The target was an ECF-type sigma factor from Sphingomonadaceae.

Target sequence: MNDSHDPALLERLEDALLRLPRIQRDIFLAVRLDALSYGEIAERTGLTKRQVERLFAKALGNFSRNLRDPLRQRWRRWLR

Starting antibody Fv, numbered sequentially along each chain: VH: QVQLVQSGAEVKKPGASVKVSCKASGYIFIFYLMHWVRQAPGQGLEWMGRIDAEDGTTKYAPRLQDRVTMTRDTSTSTVYMELSSLRSEDTAVYYCARNLEYIFDLYWGQGTTVTVSS VL: DVVMTQSPLSLPVTLGQPASISCKSSQSLVRSNGQTDLHWFQQRPGQSPRRLIYKVSNRASGVPDRFSGSGSGTDFTLKISRVEAEDVGVYYCMQNLELPWTFGQGTRLEIK

Folding the sequences together gives this model.
């Protein structure tokens, strides 16, 4: 479990999520923060449950990669 | 738990402006869209516009786009809706409502009553 | 703008009896992926609107199974199989196929 009081860690986590494609980020947030089931997401998006699961798996993989990969490719939202 | 707490009731004269705030908590503010919807007394709901908390980009209802401005402050997790050149027909309860872009997951604030009278 | 028309606007119902609310849109609400962007909200007296049904027929979490939605294209129906006292309020259909979002005028459900 990450330490939520570390500003540098929070910034890294936030940026890793910002770098996800919007559909993947929405699914990630729906599952992890809003506690929607894959079935509920499928119903609201029109995707199949399998498609939702696959997109969530992609989101997790991309999130992990973004955390490991130094983020100098893009400026902070506020700087641009 | 998602919470949207709006500023208090306002009484305004025709021609004035009003700025309503919506303070968000219980979720990561910058990843969501904030919509504004109003409801005149005894009437239905009217969508006014939305702001993307991530980058501040806005879309407004065409009927209101000349008079409405939405802004956000990421440091306080707060969205603002300002309506100018008020008329009596702008008397309404104003709601903020949080949503995602691709997953309809709407949560409503408690509402702010704005009364426009002479 | 997509015009949403509800009927009836006032619906007095005897406790325990069914209720039915119609919503018609001025154009198809079917998105290119085949999903239909029609939703229902309930507004109890003195409260904010709350989620009821998404995408025509999908009940939101915590909504009793006596609520059901149906329809396609431009013609939609909300049904309550047996009205209870807690169901008093105003019901709105809403489309989010395109901006601006538009709502029906509302149907006021009352116990007679």
């Amino acid at each position: 479990m990450n330490d939520s009081h570390d500003p540098a860690l929070l910034e890294r986590l936030e940026d890793a999520l910002l770098r996800l494609p919007r559909i993947q980020r929405d699914i990630f947030l729906a599952v992890r923060l809003d506690a929607l089931s894959y079935g509920e997401i499928a119903e609201r998006t029109g995707l199949t449950k399998r498609q939702v699961e696959r997109l969530f798996a992609k989101a997790l993989g991309n999130f992990s990669r973004n955390l490991r990969d130094p983020l100098r490719q893009r400026w902070r939202r506020w700087l641009r | 738990q998602v919470q949207l707490v709006q500023s208090g009731a306002e009484v305004k004269k025709p021609g004035a402006s009003v700025k309503v705030s919506c303070k968000a908590s219980g979720y990561i503010f910058i990843f969501y869209l904030m919509h504004w919807v109003r409801q005149a007394p005894g009437q239905g709901l009217e969508w006014m516009g939305r702001i993307d908390a991530e980058d501040g980009t806005t879309k407004y209802a065409p009927r209101l786009q000349d008079r409405v401005t939405m802004t956000r402050d990421t440091s306080t997790s707060t969205v603002y809706m300002e309506l100018s050149s008020l008329r009596s027909e702008d008397t309404a309860v104003y709601y903020c409502a949080r949503n995602l872009e691709y997953i309809f997951d709407l949560y409503w604030g408690q509402g702010t009553t704005v009364t426009v009278s002479s | 703008d997509v015009v949403m028309t509800q009927s009836p606007l006032s619906l007095p119902v005897t406790l325990g009896q069914p209720a039915s609310i119609s919503c018609k849109s001025s154009q198809s609400l079917v998105r290119s992926n085949g999903q239909t962007d029609l939703h229902w909200f309930q507004q109890r007296p003195g409260q904010s609107p709350r989620r009821l049904i998404y995408k025509v027929s999908n009940r939101a979490s915590g909504v009793p199974d006596r609520f059901s939605g149906s329809g396609s294209g431009t013609d939609f129906t909300l049904k309550i199989s047996r009205v209870e006292a807690e169901d008093v309020g105003v019901y709105y259909c809403m489309q989010n196929l395109e901006l601006p979002w538009t709502f029906g005028q509302g149907t006021r459900l009352e116990i007679k």

All structures and binding effects described here were computed, and none was measured.

## Trial 1: heavy 28 and 31

Heavy I28→F and F31→L made predicted binding much stronger, and this design became the parent, the base for further substitutions. Heavy I28 had rested against target L33, whereas the phenylalanine reached the helix bearing target E14 and L17. Heavy L31 gave up target E14 but kept L17, L18, R25 and L29, and heavy L100 gained target L29. Relocating the ring within CDR-H1 probably fitted this largely nonpolar patch better.

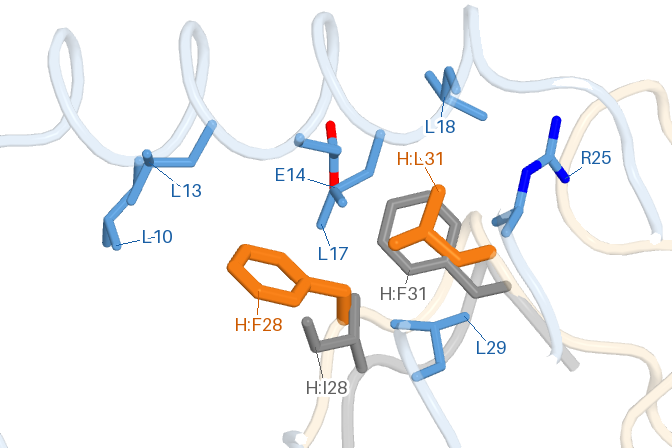
Heavy I28→F and F31→L, old side chains gray and new ones orange, with target residues including E14, L17, L18 and L29 in blue. Only one of the repeated predictions is pictured each time, with dashes for its possible hydrogen bonds; the description keeps to bonds found in a majority of the models.

## Trial 2: heavy 28, 30 and 107, light 54

Heavy F28→M, I30→F and Y107→H with light Y54→K were predicted to be strongly deleterious. The antibody could no longer be placed reliably, so no single cause emerged. The set altered both residues lying against target E14 and put a lysine where light Y54 had met target R44, possibly creating repulsion.

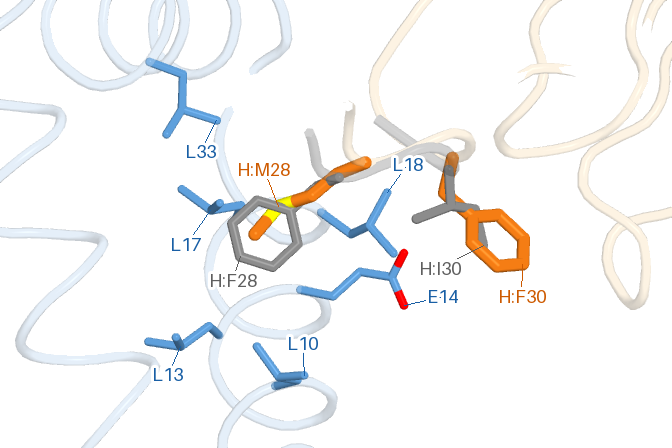
Heavy F28→M and I30→F, with target residues including E14, L17 and L18.

## Trial 3: heavy 31

Predicted binding was weaker with the reversion heavy L31→F. The ring added target E14 to the leucine's contacts, but heavy I30 lost target L18, and heavy F104 lost its backbone hydrogen bond to target R44. Alongside heavy F28, leucine was therefore preferred, perhaps because a second ring crowded the loop.

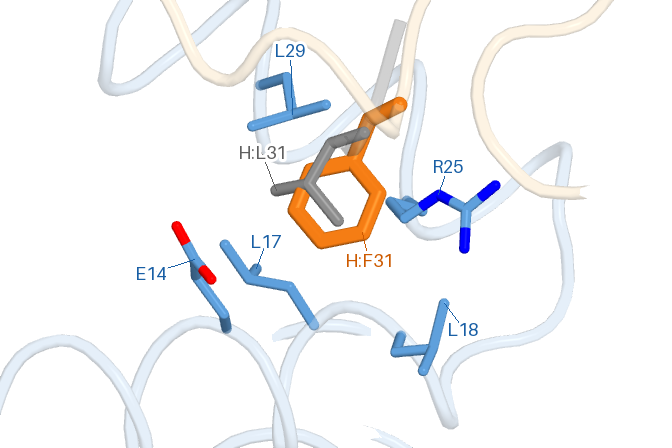
Heavy L31→F among target E14, L17, L18, R25 and L29.

## Trial 4: heavy 98 and 101

Heavy R98→Q and E101→R were expected to hurt badly. Heavy R98 had formed a salt bridge with target D34, and heavy E101 with target R22. The glutamine found no lasting partner, the new arginine faced the like charge of target R22, and the antibody shifted. Lost charge complementarity was the likely cause, though the substitutions' shares could not be separated.

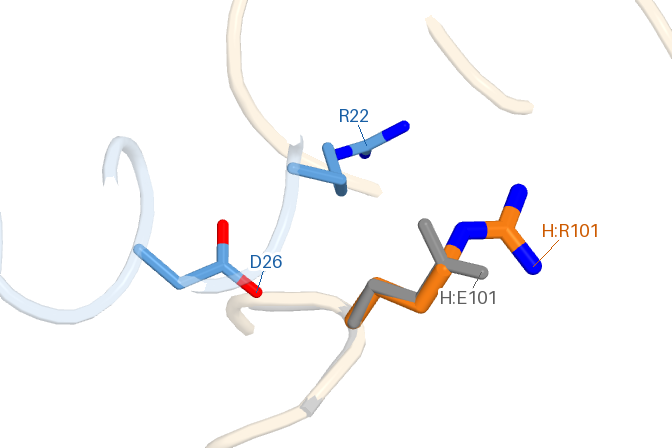
Heavy E101→R beside target R22 and D26.

## Trial 5: heavy 98

Heavy R98→Y was inferior to the parent by the score. Uncharged tyrosine offered no stable contact in place of the salt bridge to target D34. Heavy Y32, I103 and F104 also lost contacts with target L29, T45 and R44, respectively, suggesting that the arginine helped seat the neighbouring loops.

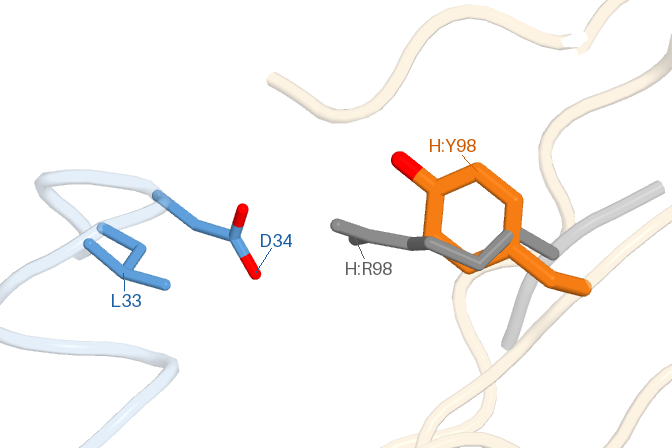
Heavy R98→Y near target L33 and D34.

## Trial 6: heavy 104

Heavy F104→P was predicted to be beneficial and was carried forward. Proline traded a backbone hydrogen bond to target R44 for packing against it. Heavy D105 now also lay against that arginine, and light Y54 hydrogen-bonded to it, while heavy I103 exchanged target I27 and T45 for A30. Proline's restricted backbone may have held CDR-H3 in a shape that enclosed target R44 better.

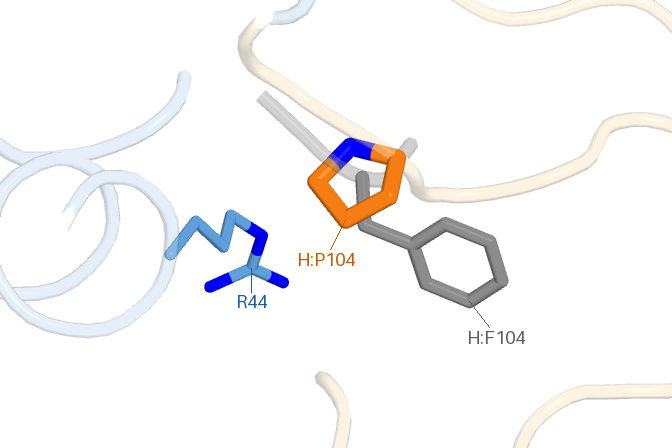
Heavy F104→P next to target R44.

## Trial 7: heavy 30, 31 and 100, light 33

Together, heavy I30→H, L31→R and L100→K and light N33→Y weakened predicted binding. The antibody adopted another pose: heavy H30 and R31 left the target's leucine-rich patch for backbone hydrogen bonds with target T48, heavy K100 lost target D26 and L29, and light Y33 met target D34. The nonpolar patch probably could not accommodate these polar and charged side chains.

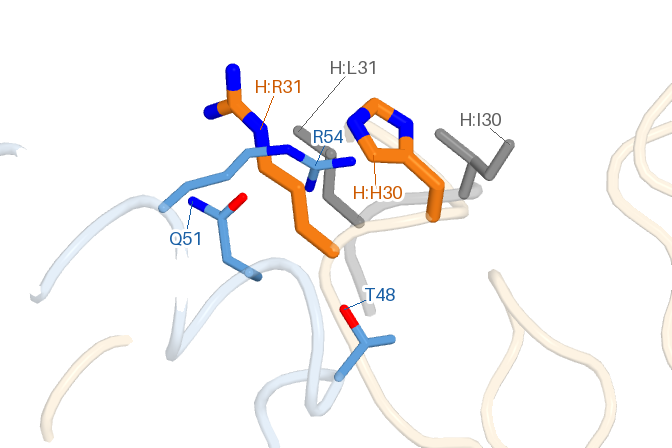
Heavy L31→R and I30→H near target T48, Q51 and R54, with the parent superposed on the new pose.

## Trial 8: heavy 28, 32, 100 and 102

Heavy F28→N, Y32→H, L100→A and Y102→I were predicted to be very harmful, and no trustworthy complex emerged. The original side chains had covered target L17, I23 and L29, among others. Shrinking them all presumably removed too much buried surface.

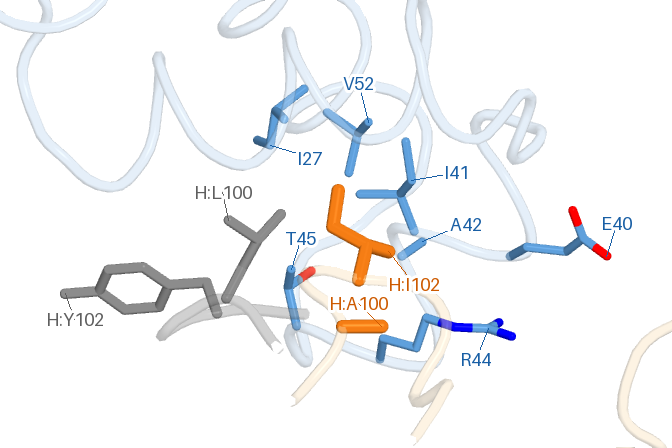
Heavy Y102→I and L100→A superposed on the parent's pose, with target residues including I27, I41 and R44.

## Trial 9: heavy 33

Heavy L33→Y was predicted to be neutral, and the parent was retained. Both side chains only grazed target R22, so the larger ring apparently had little to grip. A new contact between light N58 and target E43 brought no evident gain.

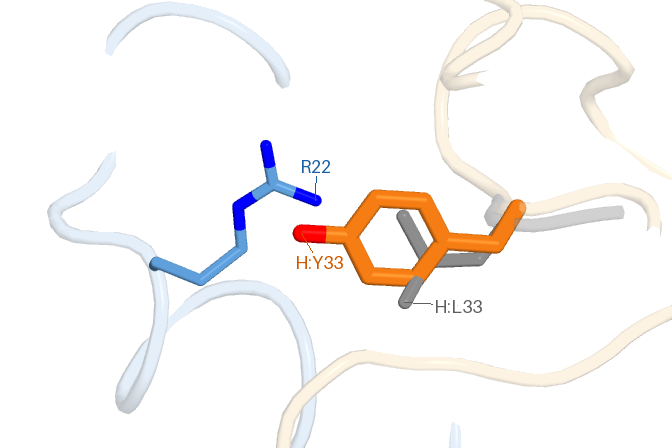
Heavy L33→Y near target R22.

## Trial 10: light 98

Light E98→Q was predicted to be harmless but no improvement, and was not kept. Neither residue engaged the target consistently, which probably explained why this CDR-L3 charge was dispensable.

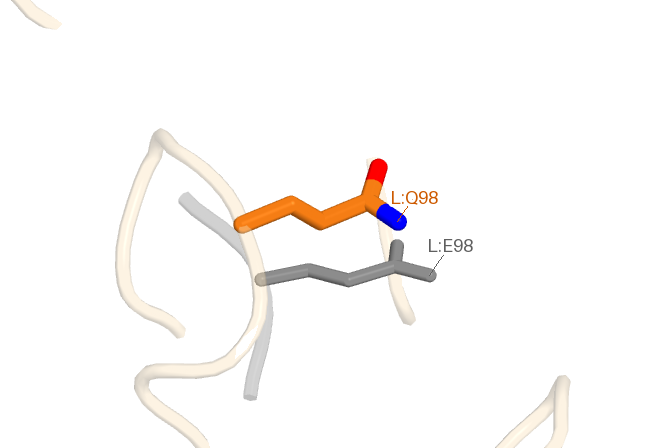
Light E98→Q, with no target residue near enough to draw.

## Trial 11: heavy 32 and 102, light 33 and 61

The combination of heavy Y32→P and Y102→W with light N33→P and S61→P was expected to hurt. Heavy P32 lost target L29, and heavy W102 kept target I23 and D26 but not R22. The antibody shifted, breaking the hydrogen bond from light Y54 to target R44. New contacts, including light P61 against target L36, apparently did not compensate.

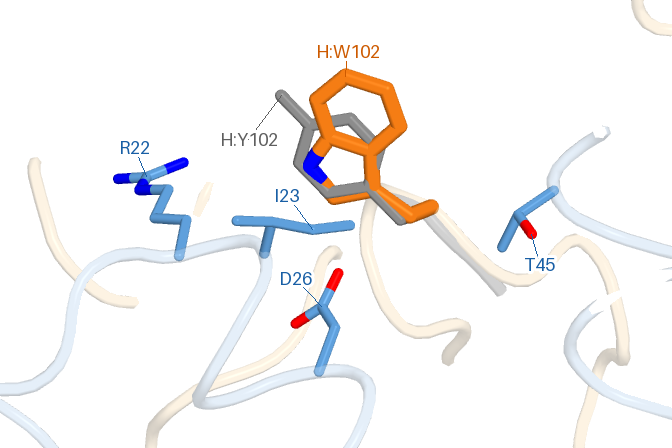
Heavy Y102→W with target R22, I23, D26 and T45.

## Trial 12: light 35

Light Q35→N left predicted binding about the same, so the parent stood. Glutamine had touched target G46 and hydrogen-bonded to its backbone; the shorter asparagine bonded to the backbone of target E43 instead. Either amide seemed able to serve at this helix end.

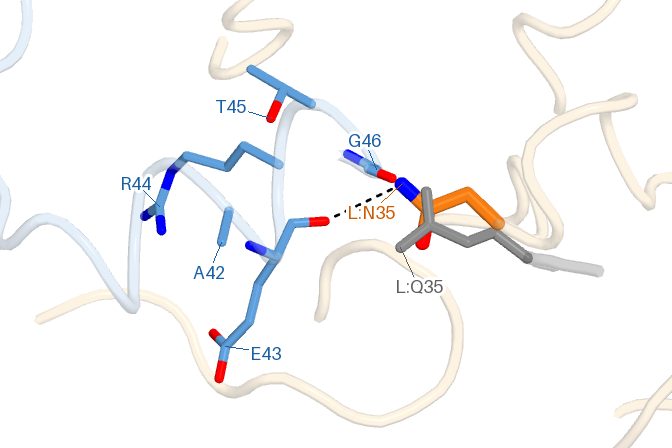
Light Q35→N beside target A42 through G46.

## Trial 13: heavy 28, 31, 33 and 103

Heavy F28→I, L31→F, L33→Y and I103→V gave a design far inferior by the score. The first two restored the starting CDR-H1 contacts, and heavy L100 again lacked target L29. Heavy V103 swapped target A30 and R44 for I27 and T45, and light Y54 lost its hydrogen bond to target R44. Undoing trial 1 plausibly explained much of the decline, although the valine may have contributed.

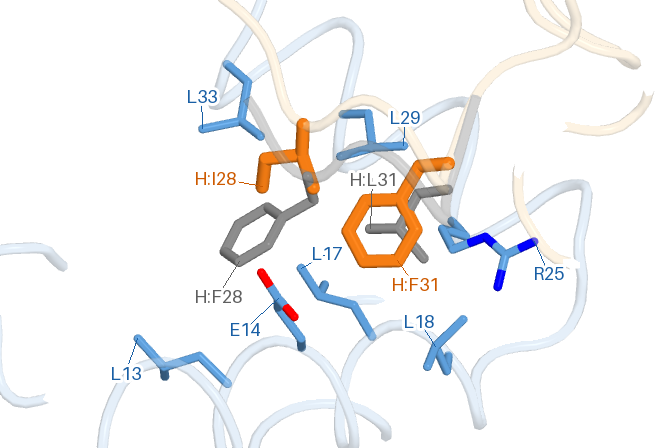
Heavy L31→F and F28→I, with target residues including E14, L17, L29 and L33.

## Trial 14: heavy 31, 32, 101 and 105

Predicted binding was much weaker after heavy L31→K, Y32→A, E101→M and D105→G. The pose was too uncertain to interpret. Judging from the parent, the set removed the acids paired with target R22 and R44, trimmed the cover over target L29 and brought a charge to the leucine-rich patch.

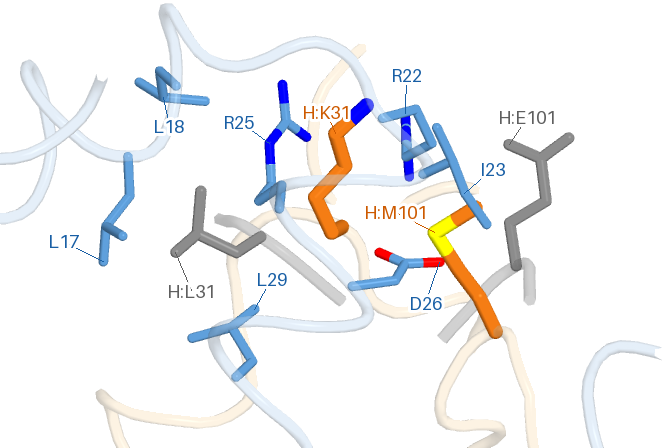
Heavy L31→K and E101→M superposed on the parent's pose, with target residues including L17, L18, R22 and D26.

## Trial 15: heavy 105

On its own, heavy D105→W was predicted to be highly deleterious. Tryptophan still lay against target R44 and also reached target L36, but it could not reproduce the aspartate's salt bridge, and heavy I103 repacked. Charge pairing appeared to matter more here than added surface.

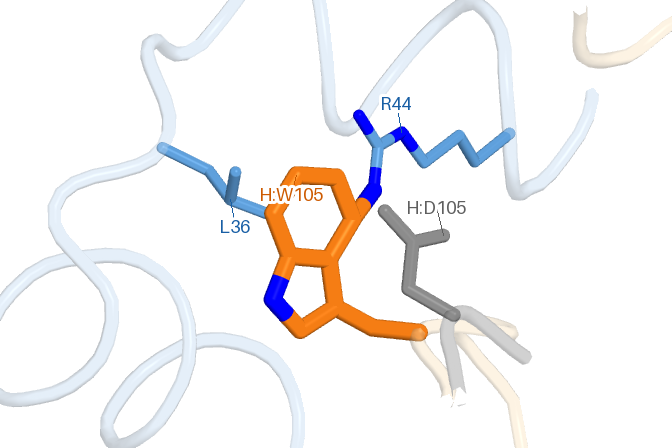
Heavy D105→W with target L36 and R44.

## Trial 16: heavy 30, 31, 101 and 103

Heavy I30→N, L31→Q, E101→H and I103→H were expected to hurt severely. As in trial 7, a more polar CDR-H1 left the target's leucines for target T48 in a different pose. Heavy H101 lost the salt bridge to target R22, and heavy H103 kept none of the isoleucine's packing. Nonpolar contact and charge pairing had probably both held the original orientation.

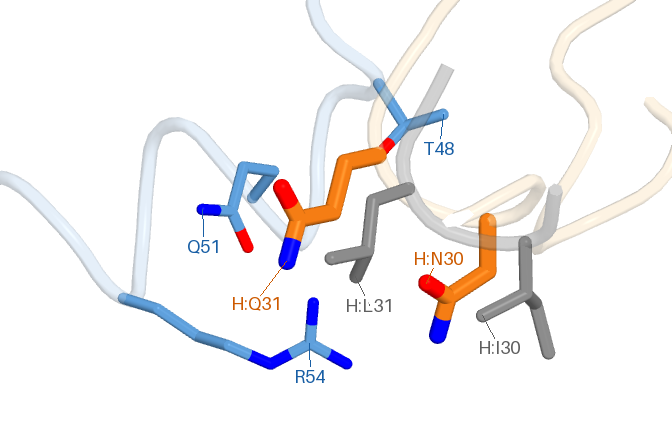
Heavy L31→Q and I30→N near target T48, Q51 and R54, with the parent superposed on the new pose.

## Trial 17: heavy 33 and 99, light 58 and 96

Heavy L33→Y and N99→S with light N58→K and N96→D were predicted to be helpful, and all four entered the parent. Light K58 settled against target E43, which the asparagine had only brushed, and light S61 gained a hydrogen bond to target E40. A lysine plausibly suited this acidic stretch, but it was not tested alone; the other three substitutions made little or no contact. Heavy E54 and E101 meanwhile lost their salt bridges to target R22, so the contacts explained the gain only partly.

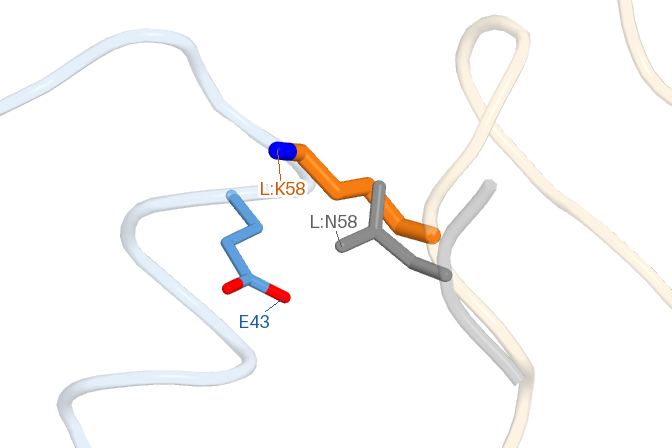
Light N58→K beside target E43.

## Trial 18: heavy 98

With heavy R98→G, predicted binding became far weaker. The salt bridge to target D34 disappeared, heavy Y32 left target L29, and light S61 lost target E40. Heavy E101 regained its bridge to target R22, evidently without offsetting this. Like glutamine and tyrosine, glycine could not supply the charge, and it may also have loosened the base of CDR-H3.

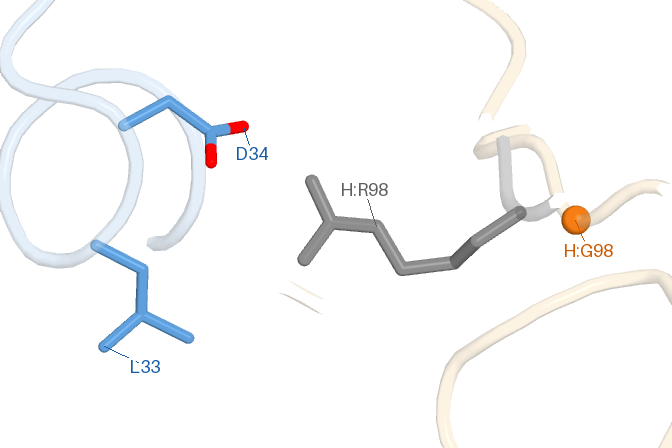
Heavy R98→G near target L33 and D34.

## The resulting design

The best design came from trial 17 and was far superior to the start by the score. It carried heavy I28→F, F31→L, L33→Y, N99→S and F104→P, plus light N58→K and N96→D, and its interface was predicted with confidence.

Final sequence: VH: QVQLVQSGAEVKKPGASVKVSCKASGYFFILYYMHWVRQAPGQGLEWMGRIDAEDGTTKYAPRLQDRVTMTRDTSTSTVYMELSSLRSEDTAVYYCARSLEYIPDLYWGQGTTVTVSS VL: DVVMTQSPLSLPVTLGQPASISCKSSQSLVRSNGQTDLHWFQQRPGQSPRRLIYKVSKRASGVPDRFSGSGSGTDFTLKISRVEAEDVGVYYCMQDLELPWTFGQGTRLEIK

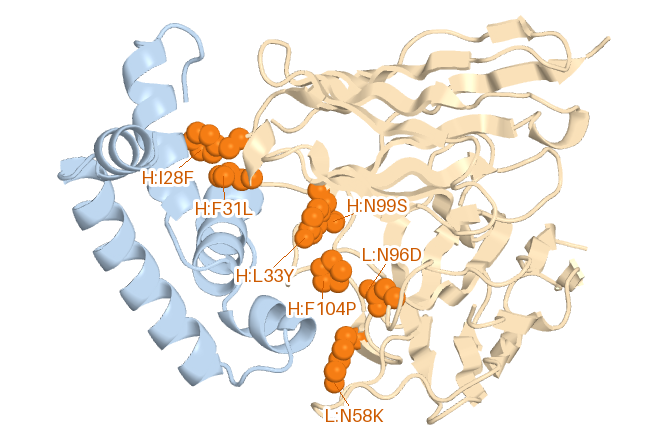
The final complex, target pale blue and antibody pale orange, with side chains that differ from the start as orange spheres.

## What the predictions favored

Over target L13, L17, L18 and L29, the predictions favored a nonpolar CDR-H1: phenylalanine at heavy 28 paired with leucine at heavy 31, supported by heavy I30, Y32 and L100. In CDR-H3, heavy Y102 covered target R22, I23 and D26, heavy I103 met target D26 and I41, and proline was preferred to phenylalanine at heavy 104.

Around that core they favored complementary charge, most clearly arginine at heavy 98 for target D34 and aspartate at heavy 105 for target R44. Acidic heavy D52 and E101 faced target R22, while light Y54, K58 and S61 offered polar partners to the target's E40 to R44 stretch.

Heavy 33, light 35 and light 98 tolerated the single substitutions tried. The changes to avoid, by these predictions, were replacing heavy R98 or D105 and, on the evidence of combined substitutions, making the nonpolar CDR-H1 contacts polar, shrinking several packing residues at once, or setting a positive charge against target R22.